The target was a DUF2283 domain-containing protein from Methanobrevibacter, possibly a single domain of it, and the binder was a nanobody.

Target sequence: MISKTFKAETDYDYDLDIYSITSCEDFDFKRSLEIEEGIILDFDINDIPISIEILDISERLNLNKKQVQSSNAHMKVKSSKDILEVCITFYVKIQEREISETIDSKIVNSYNIPEMEYITV

Starting nanobody: QVQLVESGGGLVQAGGSLRLSCAVSGRTDSILAYGWFRQAPGKEREFVAGIRLEGGITYVADSAKGRFTISRDNAKNSVYLQMDSLKPEDTALYYCAAFGNPRVSLARRRGEFDYWGQGTQVTVSS

Co-folded model of the target and the binder:
Amino acid sequence: MISKTFKAETDYDYDLDIYSITSCEDFDFKRSLEIEEGIILDFDINDIPISIEILDISERLNLNKKQVQSSNAHMKVKSSKDILEVCITFYVKIQEREISETIDSKIVNSYNIPEMEYITV
Amino acid sequence: QVQLVESGGGLVQAGGSLRLSCAVSGRTDSILAYGWFRQAPGKEREFVAGIRLEGGITYVADSAKGRFTISRDNAKNSVYLQMDSLKPEDTALYYCAAFGNPRVSLARRRGEFDYWGQGTQVTVSS
Repeated sequence: MISKTFKAETDYDYDLDIYSITSCEDFDFKRSLEIEEGIILDFDINDIPISIEILDISERLNLNKKQVQSSNAHMKVKSSKDILEVCITFYVKIQEREISETIDSKIVNSYNIPEMEYITV
Repeated sequence: QVQLVESGGGLVQAGGSLRLSCAVSGRTDSILAYGWFRQAPGKEREFVAGIRLEGGITYVADSAKGRFTISRDNAKNSVYLQMDSLKPEDTALYYCAAFGNPRVSLARRRGEFDYWGQGTQVTVSS
């Protein structure tokens, strides 16, 4: 299993309730996959995941928008022969504690994406 | 390398409808999404609606939700904004925009899209 780590920026559009994680590296966009309704993963020409966009994020996490706005997130994409797995972990501060919430999605890897693991930092 | 030309603006009575069109030409193979923005006199440019090409997902700002619909005709290389139940507050110069860099979200920030049209005026009388 080859693993790659890259820096990414998070962005929360408060009005649209859309959360995104986008690679800070230079890339040439190739295509997108809607991996679940309202969750879109983008790939570059080398089939490296470069961004994810999540609609209705406050509803998905059962958080208010201010909690989402103050959160941080990391994405892990793991592709194997049969499965493309995407895991987004949100770190949310509630008073004096930090809790984590996870969105996890698995789809059939019918897209010939090479076996790799990508982790954002 | 991408040109966007808006049309369909005009003067309309409150409660009326207009359909804006955006003709797209040039190299579009790297375009992720299109959007409509507007700018009223003395105000900052604001996001109205967007469409993501993969999946056909649409986004509509709260001020336009339920009244405006964005759509795309792939065969005609055109993006449309159907505006219903128009209000005087909708009076603005409307711009079509495109971007091909996921680093630029569909947020309402001016100057972050790769390509912009010159705009079409919509005026809603009370």

The site lay mostly on strands, where the acids Glu9, Asp11, Asp13, Asp42 and Glu53 mingled with hydrophobic Ile18, Ile40 and Leu55. Loops contributed Asp15, Leu16 and Phe29. Numbering runs sequentially along each chain, without an antibody scheme. Every structure and outcome was computed by a model, and none was measured.

## Trial 1: position 54

Leucine was put in place of the binder's Glu54, a CDR2 residue that lay against target Ser32. The variant underperformed the start in silico and was dropped. It had no reliable pose, so one can only infer that this spot preferred a polar or acidic group.

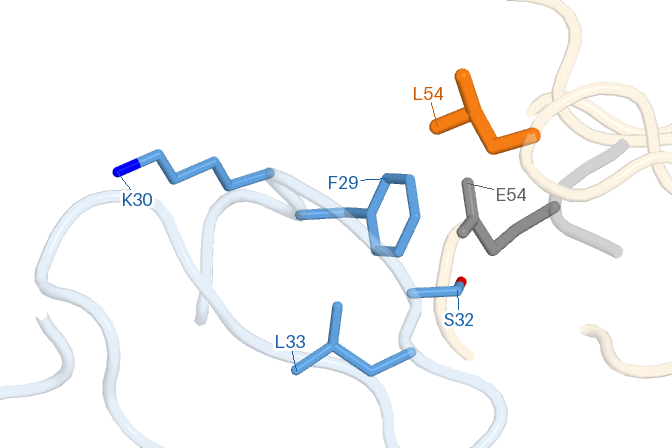
Leucine in place of Glu54 near target Phe29 and Ser32, with the old side chain gray, the new one orange and target residues blue. Dashes in these pictures mark polar contacts in a single prediction; only those that persist from model to model count as bonds in the text.

## Trial 2: position 32

Asparagine was tried in place of Leu32, in CDR1, which rested on target Phe29. This was predicted to be advantageous and became the working design. Asn32 still met Phe29, but the pose shifted and three binder residues gained hydrogen bonds: Glu54 to the target's Ser32 backbone, Arg103 to Thr22, and Ser105 to Asp13. The benefit probably came from this reseating.

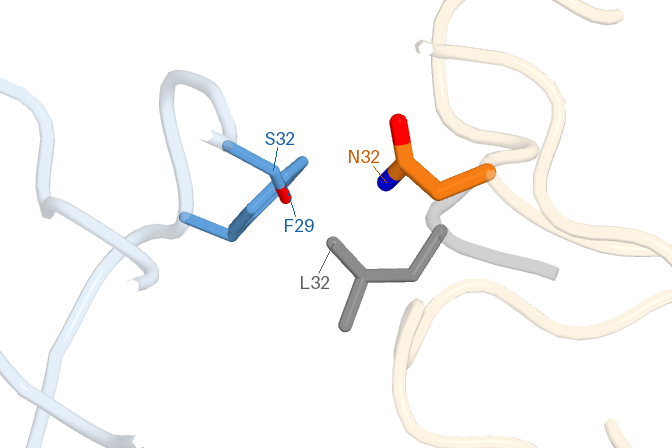
Asparagine in place of Leu32, with target Phe29 and Ser32.

## Trial 3: positions 32 and 54

Isoleucine went in place of Asn32, which touched target Phe29, and glutamine in place of Glu54, which contacted target Arg31 and Ser32 and bonded to the latter's backbone. The pair was predicted to be severely damaging. No dependable pose emerged, and either the hydrophobic group at 32 or the lost charge at 54 could have been responsible.

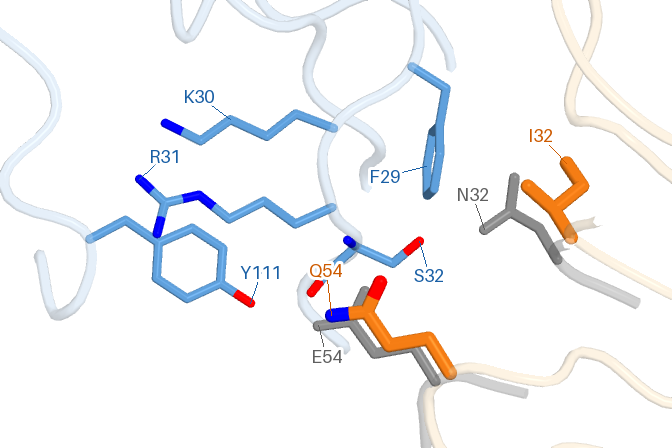
Isoleucine in place of Asn32 and glutamine in place of Glu54, near target Phe29, Arg31 and Ser32.

## Trial 4: positions 57 and 105

Glutamate was introduced in place of CDR2's Ile57, which lay on target Glu34 and Ile40, along with arginine in place of CDR3's Ser105, a hydrogen-bond partner of target Asp13. The variant underperformed badly in silico and could not be placed with confidence. Repulsion from Glu34 and crowding around position 105 were both plausible causes.

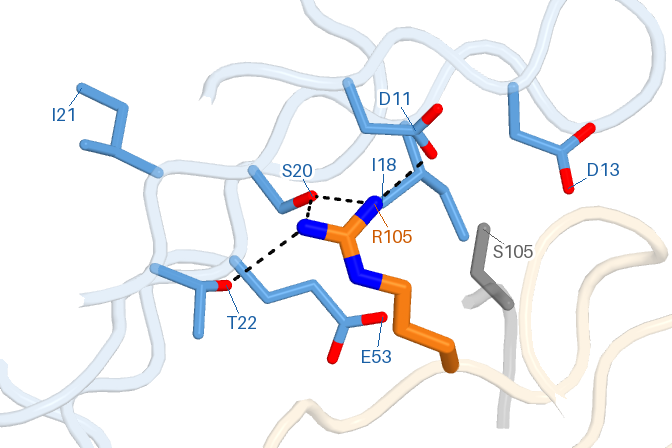
Arginine in place of Ser105, with target Asp11, Asp13, Ile18 and Ser20.

## Trial 5: position 57

This trial placed only threonine in place of Ile57, the neighbour of target Glu34 and Ile40. It outperformed the working design in silico and replaced it. Thr57 kept the Ile40 contact and no longer reached Glu34. A smaller, uncharged polar residue may have suited this boundary between hydrophobic and acidic surface.

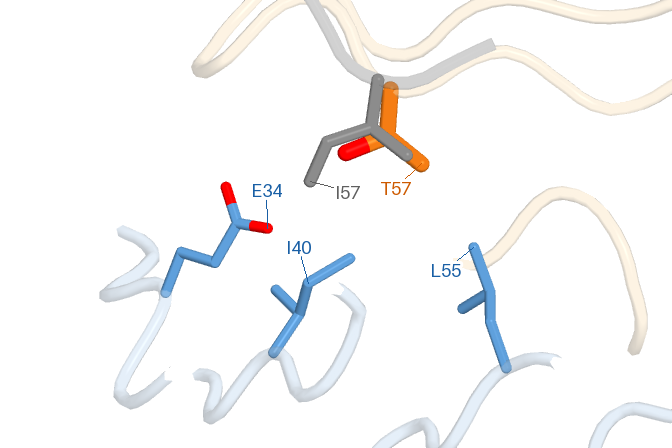
Threonine in place of Ile57, with target Glu34, Ile40 and Leu55.

## Trial 6: position 52

Lysine was put in place of Arg52. This CDR2 arginine formed salt bridges with target Asp42 and Glu53, hydrogen-bonded to target Ser32 and lay across Ile40. Although it preserved the charge, the mutation was predicted to be highly damaging, and the pose became uncertain. Arginine's flat guanidinium can engage several partners at once, which lysine's single amino group probably could not match.

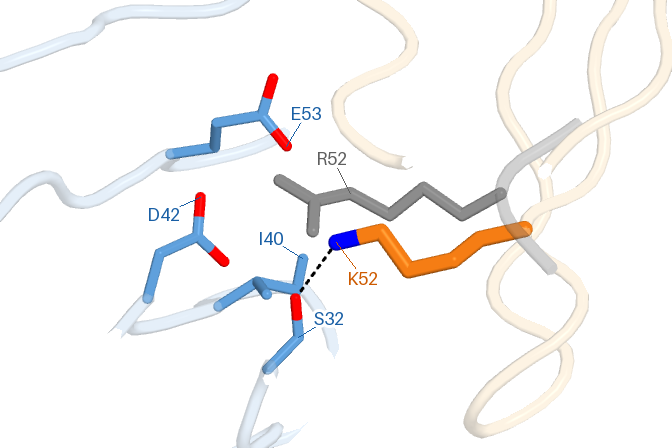
Lysine in place of Arg52, with target Ser32, Ile40, Asp42 and Glu53.

## Trial 7: position 110

Tyrosine was tested in place of Arg110, a CDR3 residue salt-bridged to target Glu9. The mutation was predicted to be tolerated, with no real gain, so arginine stayed. Tyr110 hydrogen-bonded to target Asp11 instead, and one polar contact apparently compensated for the other.

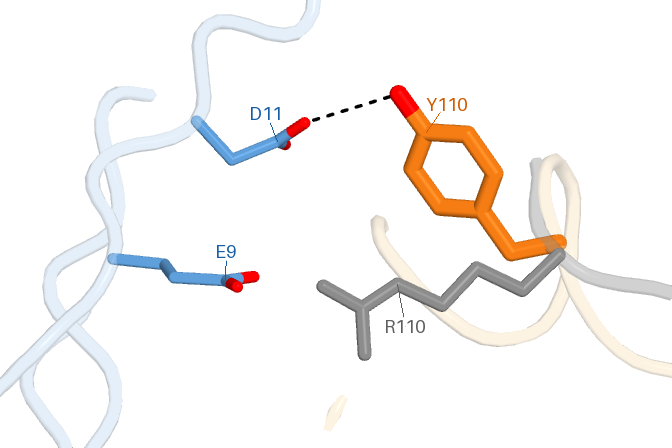
Tyrosine in place of Arg110, with target Glu9 and Asp11.

## Trial 8: positions 102 and 108

CDR3 received methionine in place of Pro102, which sat on target Phe29, and lysine in place of Arg108, which paired with target Asp13 and leaned on Leu16. Together they underperformed in silico. Met102 retained Phe29, while Lys108 bridged Asp13 and Asp15 but left Leu16. The binder's Arg103 and Arg109 gained some packing, but Arg52 lost Ile40, and Ser105 lost Ile18 and its bond to Asp13. Those losses may have outweighed the extra salt bridge.

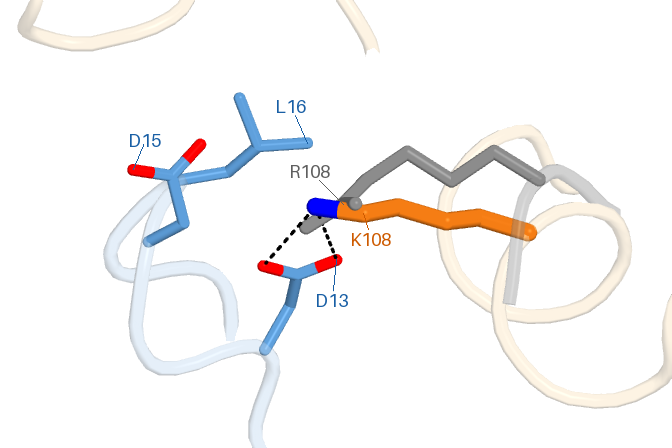
Lysine in place of Arg108, with target Asp13, Asp15 and Leu16.

## Trial 9: position 103

Tyrosine went in place of CDR3's Arg103, which by then rested against target Ser51. The prediction was that this was damaging. The ring touched target Phe27, Asp42 and Ser51, but the binder's Ser105 came away from Ile18. Fitting the rigid ring may have displaced the loop nearby.

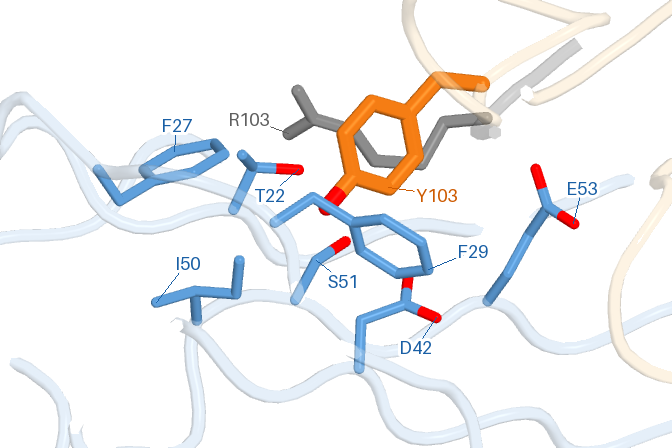
Tyrosine in place of Arg103, with target Phe27, Asp42 and Ser51.

## Trial 10: position 103

Next came glutamate in place of the same Arg103, beside target Ser51. It underperformed by a wide margin in silico and yielded no trustworthy pose. A negative charge near target Asp42 and Glu53 was probably repelled.

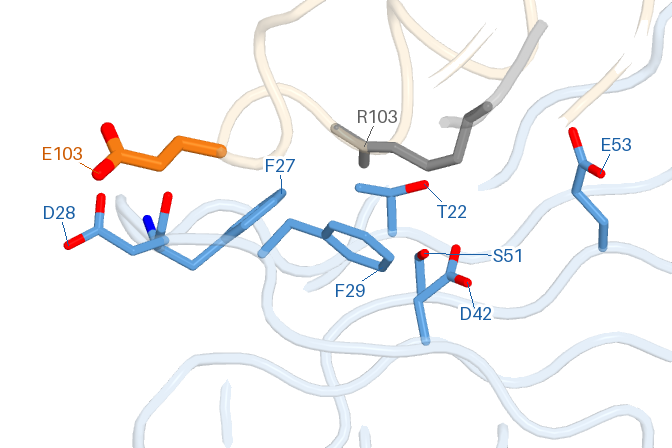
Glutamate in place of Arg103, laid onto the working design's pose, with target Asp42, Ser51 and Glu53.

## Trial 11: positions 54 and 103

Aspartate was put in place of Glu54, which touched target Arg31 and Ser32, and leucine in place of Arg103, next to target Ser51. The combination was predicted to be advantageous and was carried forward. Asp54 kept the hydrogen bond to the Ser32 backbone and met Phe29, while Leu103 settled against Glu53. The binder's Arg109 lost a salt bridge to Asp13. A shorter acid and a compact, neutral neighbour for Glu53 may have fitted more snugly, though their contributions could not be separated.

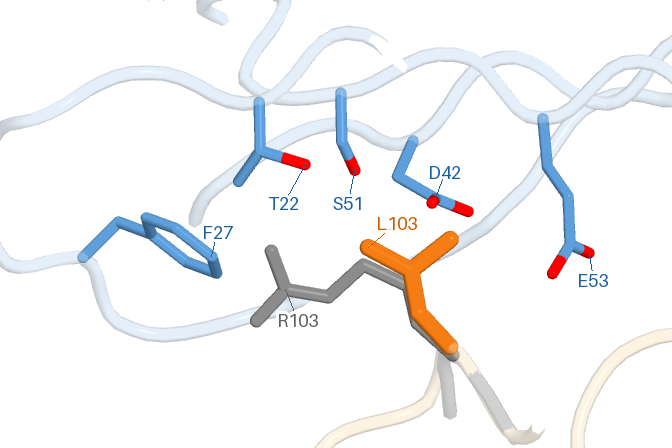
Leucine in place of Arg103, with target Asp42, Ser51 and Glu53.

## Trial 12: positions 106 and 113

Isoleucine went in place of Leu106, which lay on target Asp11, and serine in place of Phe113, which had no lasting target contact. This CDR3 pair outperformed the working design in silico and succeeded it. Ile106 stayed on Asp11, and Ser113 remained off the interface. The binder's Arg109 regained its bridge to Asp13, while Asp54 left Phe29. Either mutation might have subtly reshaped the loop.

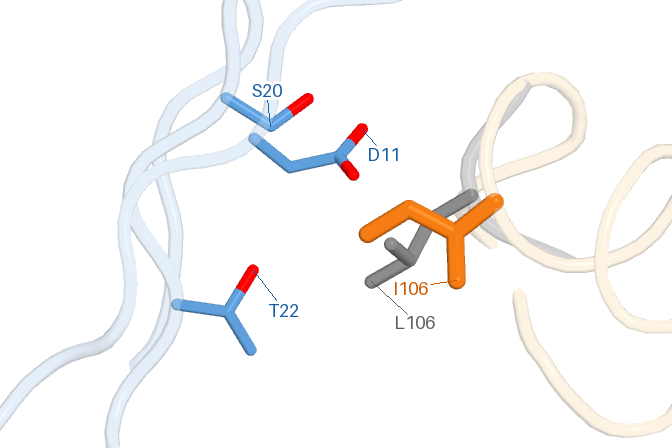
Isoleucine in place of Leu106, with target Asp11, Ser20 and Thr22.

## Trial 13: positions 59 and 102

Methionine was tried in place of CDR2's Tyr59, which covered target Ile18 and hydrogen-bonded to Glu53, together with tryptophan in place of Pro102, against target Phe29. They were predicted to be very damaging, with no well-defined pose. Methionine lacked the hydroxyl for Glu53, and tryptophan traded proline's rigidity for bulk, so either could have been the cause.

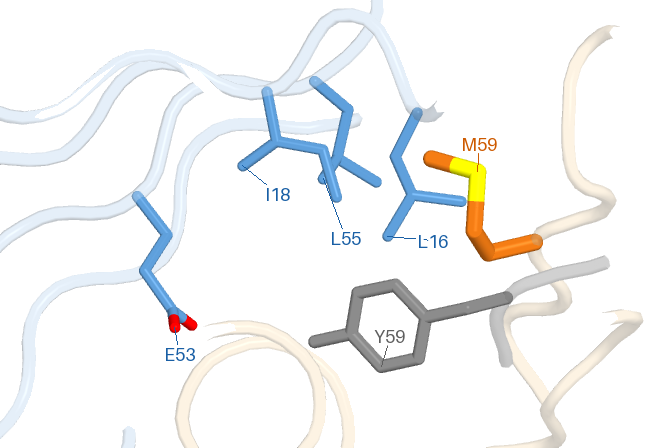
Methionine in place of Tyr59, with target Ile18, Glu53 and Leu55.

## Trial 14: position 108

Asparagine was put in place of Arg108, the partner of target Asp13 and Leu16. In silico, the variant underperformed. Asn108 made no persistent contact, presumably because it had neither the reach nor the charge of arginine.

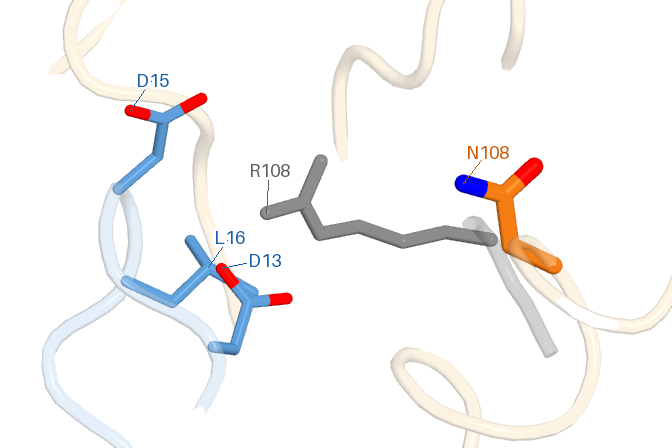
Asparagine in place of Arg108, with target Asp13, Asp15 and Leu16.

## Trial 15: positions 103 and 108

This trial combined asparagine in place of Leu103, which lay on target Glu53, with tyrosine in place of Arg108, which engaged target Asp13 and Leu16. The result was predicted to be damaging. Asn103 kept Glu53 and added a hydrogen bond to target Ser20, whereas Tyr108 only grazed Asp13. The lost salt bridge was a plausible cause, as in the previous trial, but Asn103 was never tested alone.

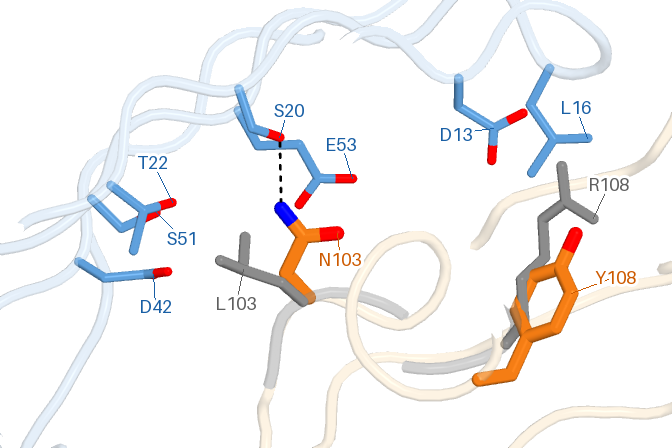
Asparagine in place of Leu103 and tyrosine in place of Arg108, with target Asp13, Leu16, Ser20 and Glu53.

## Trial 16: positions 59 and 105

Threonine went in place of Tyr59 and tyrosine in place of Ser105. Both old residues touched target Ile18, and they hydrogen-bonded to Glu53 and Asp13, respectively. The variant underperformed heavily in silico and lacked a credible pose. Threonine may have been too short to reach Glu53, or tyrosine too large for serine's niche.

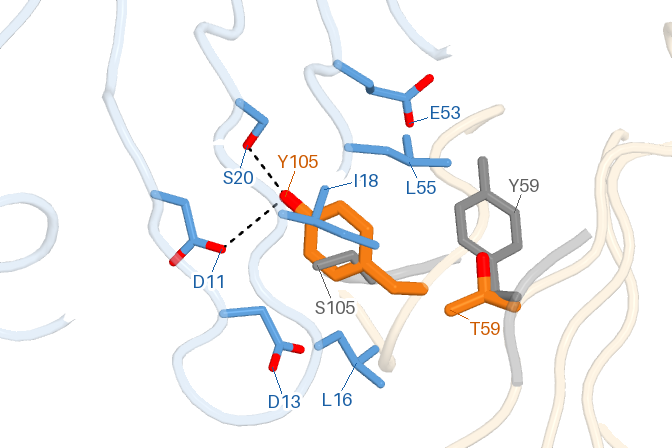
Threonine in place of Tyr59 and tyrosine in place of Ser105, with target Asp13, Ile18 and Glu53.

## Trial 17: position 106

Serine was tried in place of Ile106, which rested on target Asp11. This was predicted to be damaging. Ser106 had no stable contact, suggesting that the position needed enough bulk to reach the strand.

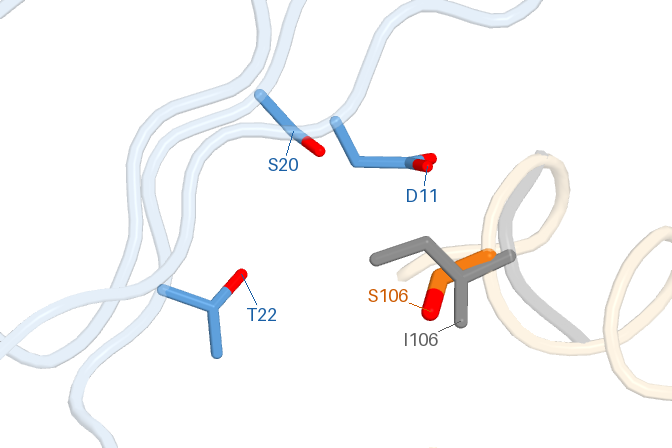
Serine in place of Ile106, with target Asp11, Ser20 and Thr22.

## What the predictions favored

The best design came from trial 12 and carried Asn32, Asp54, Thr57, Leu103, Ile106 and Ser113. It far outperformed the start in silico, with a confidently modelled interface.

Final nanobody: QVQLVESGGGLVQAGGSLRLSCAVSGRTDSINAYGWFRQAPGKEREFVAGIRLDGGTTYVADSAKGRFTISRDNAKNSVYLQMDSLKPEDTALYYCAAFGNPLVSIARRRGESDYWGQGTQVTVSS

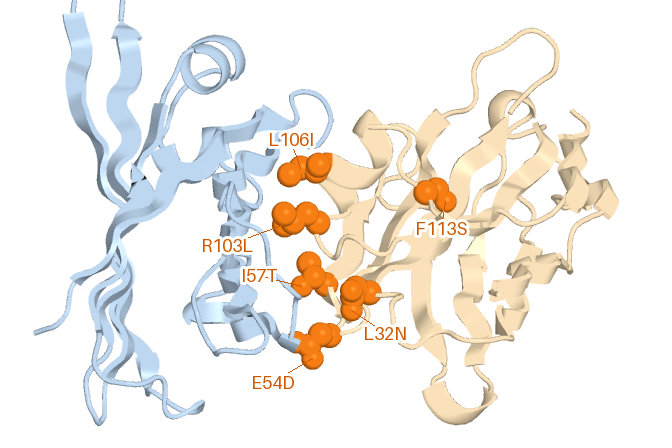
The final complex, with the target pale blue, the binder pale orange and side chains that differ from the start as orange spheres.

The predictions favored arginines facing the target's acids: Arg52 for Asp42 and Glu53, Arg108 for Asp13, and Arg109 for Asp11 and Asp13, although Arg109 was never varied. Position 110 also accepted tyrosine. The binder's Tyr59 and Ser105 each paired a hydrogen bond to an acid with packing on target Ile18, while Asn32 and Pro102 met target Phe29. Support for keeping residues 59, 102 and 105 came only from double mutations.

Elsewhere, the preferred binder had an acid at 54, a small, neutral polar residue at 57, and medium aliphatic side chains at 103 and 106. The predictions argued against lysine at 52, leucine at 54, glutamate or tyrosine at 103, serine at 106 and an uncharged residue at 108, and less directly against bulk at 105.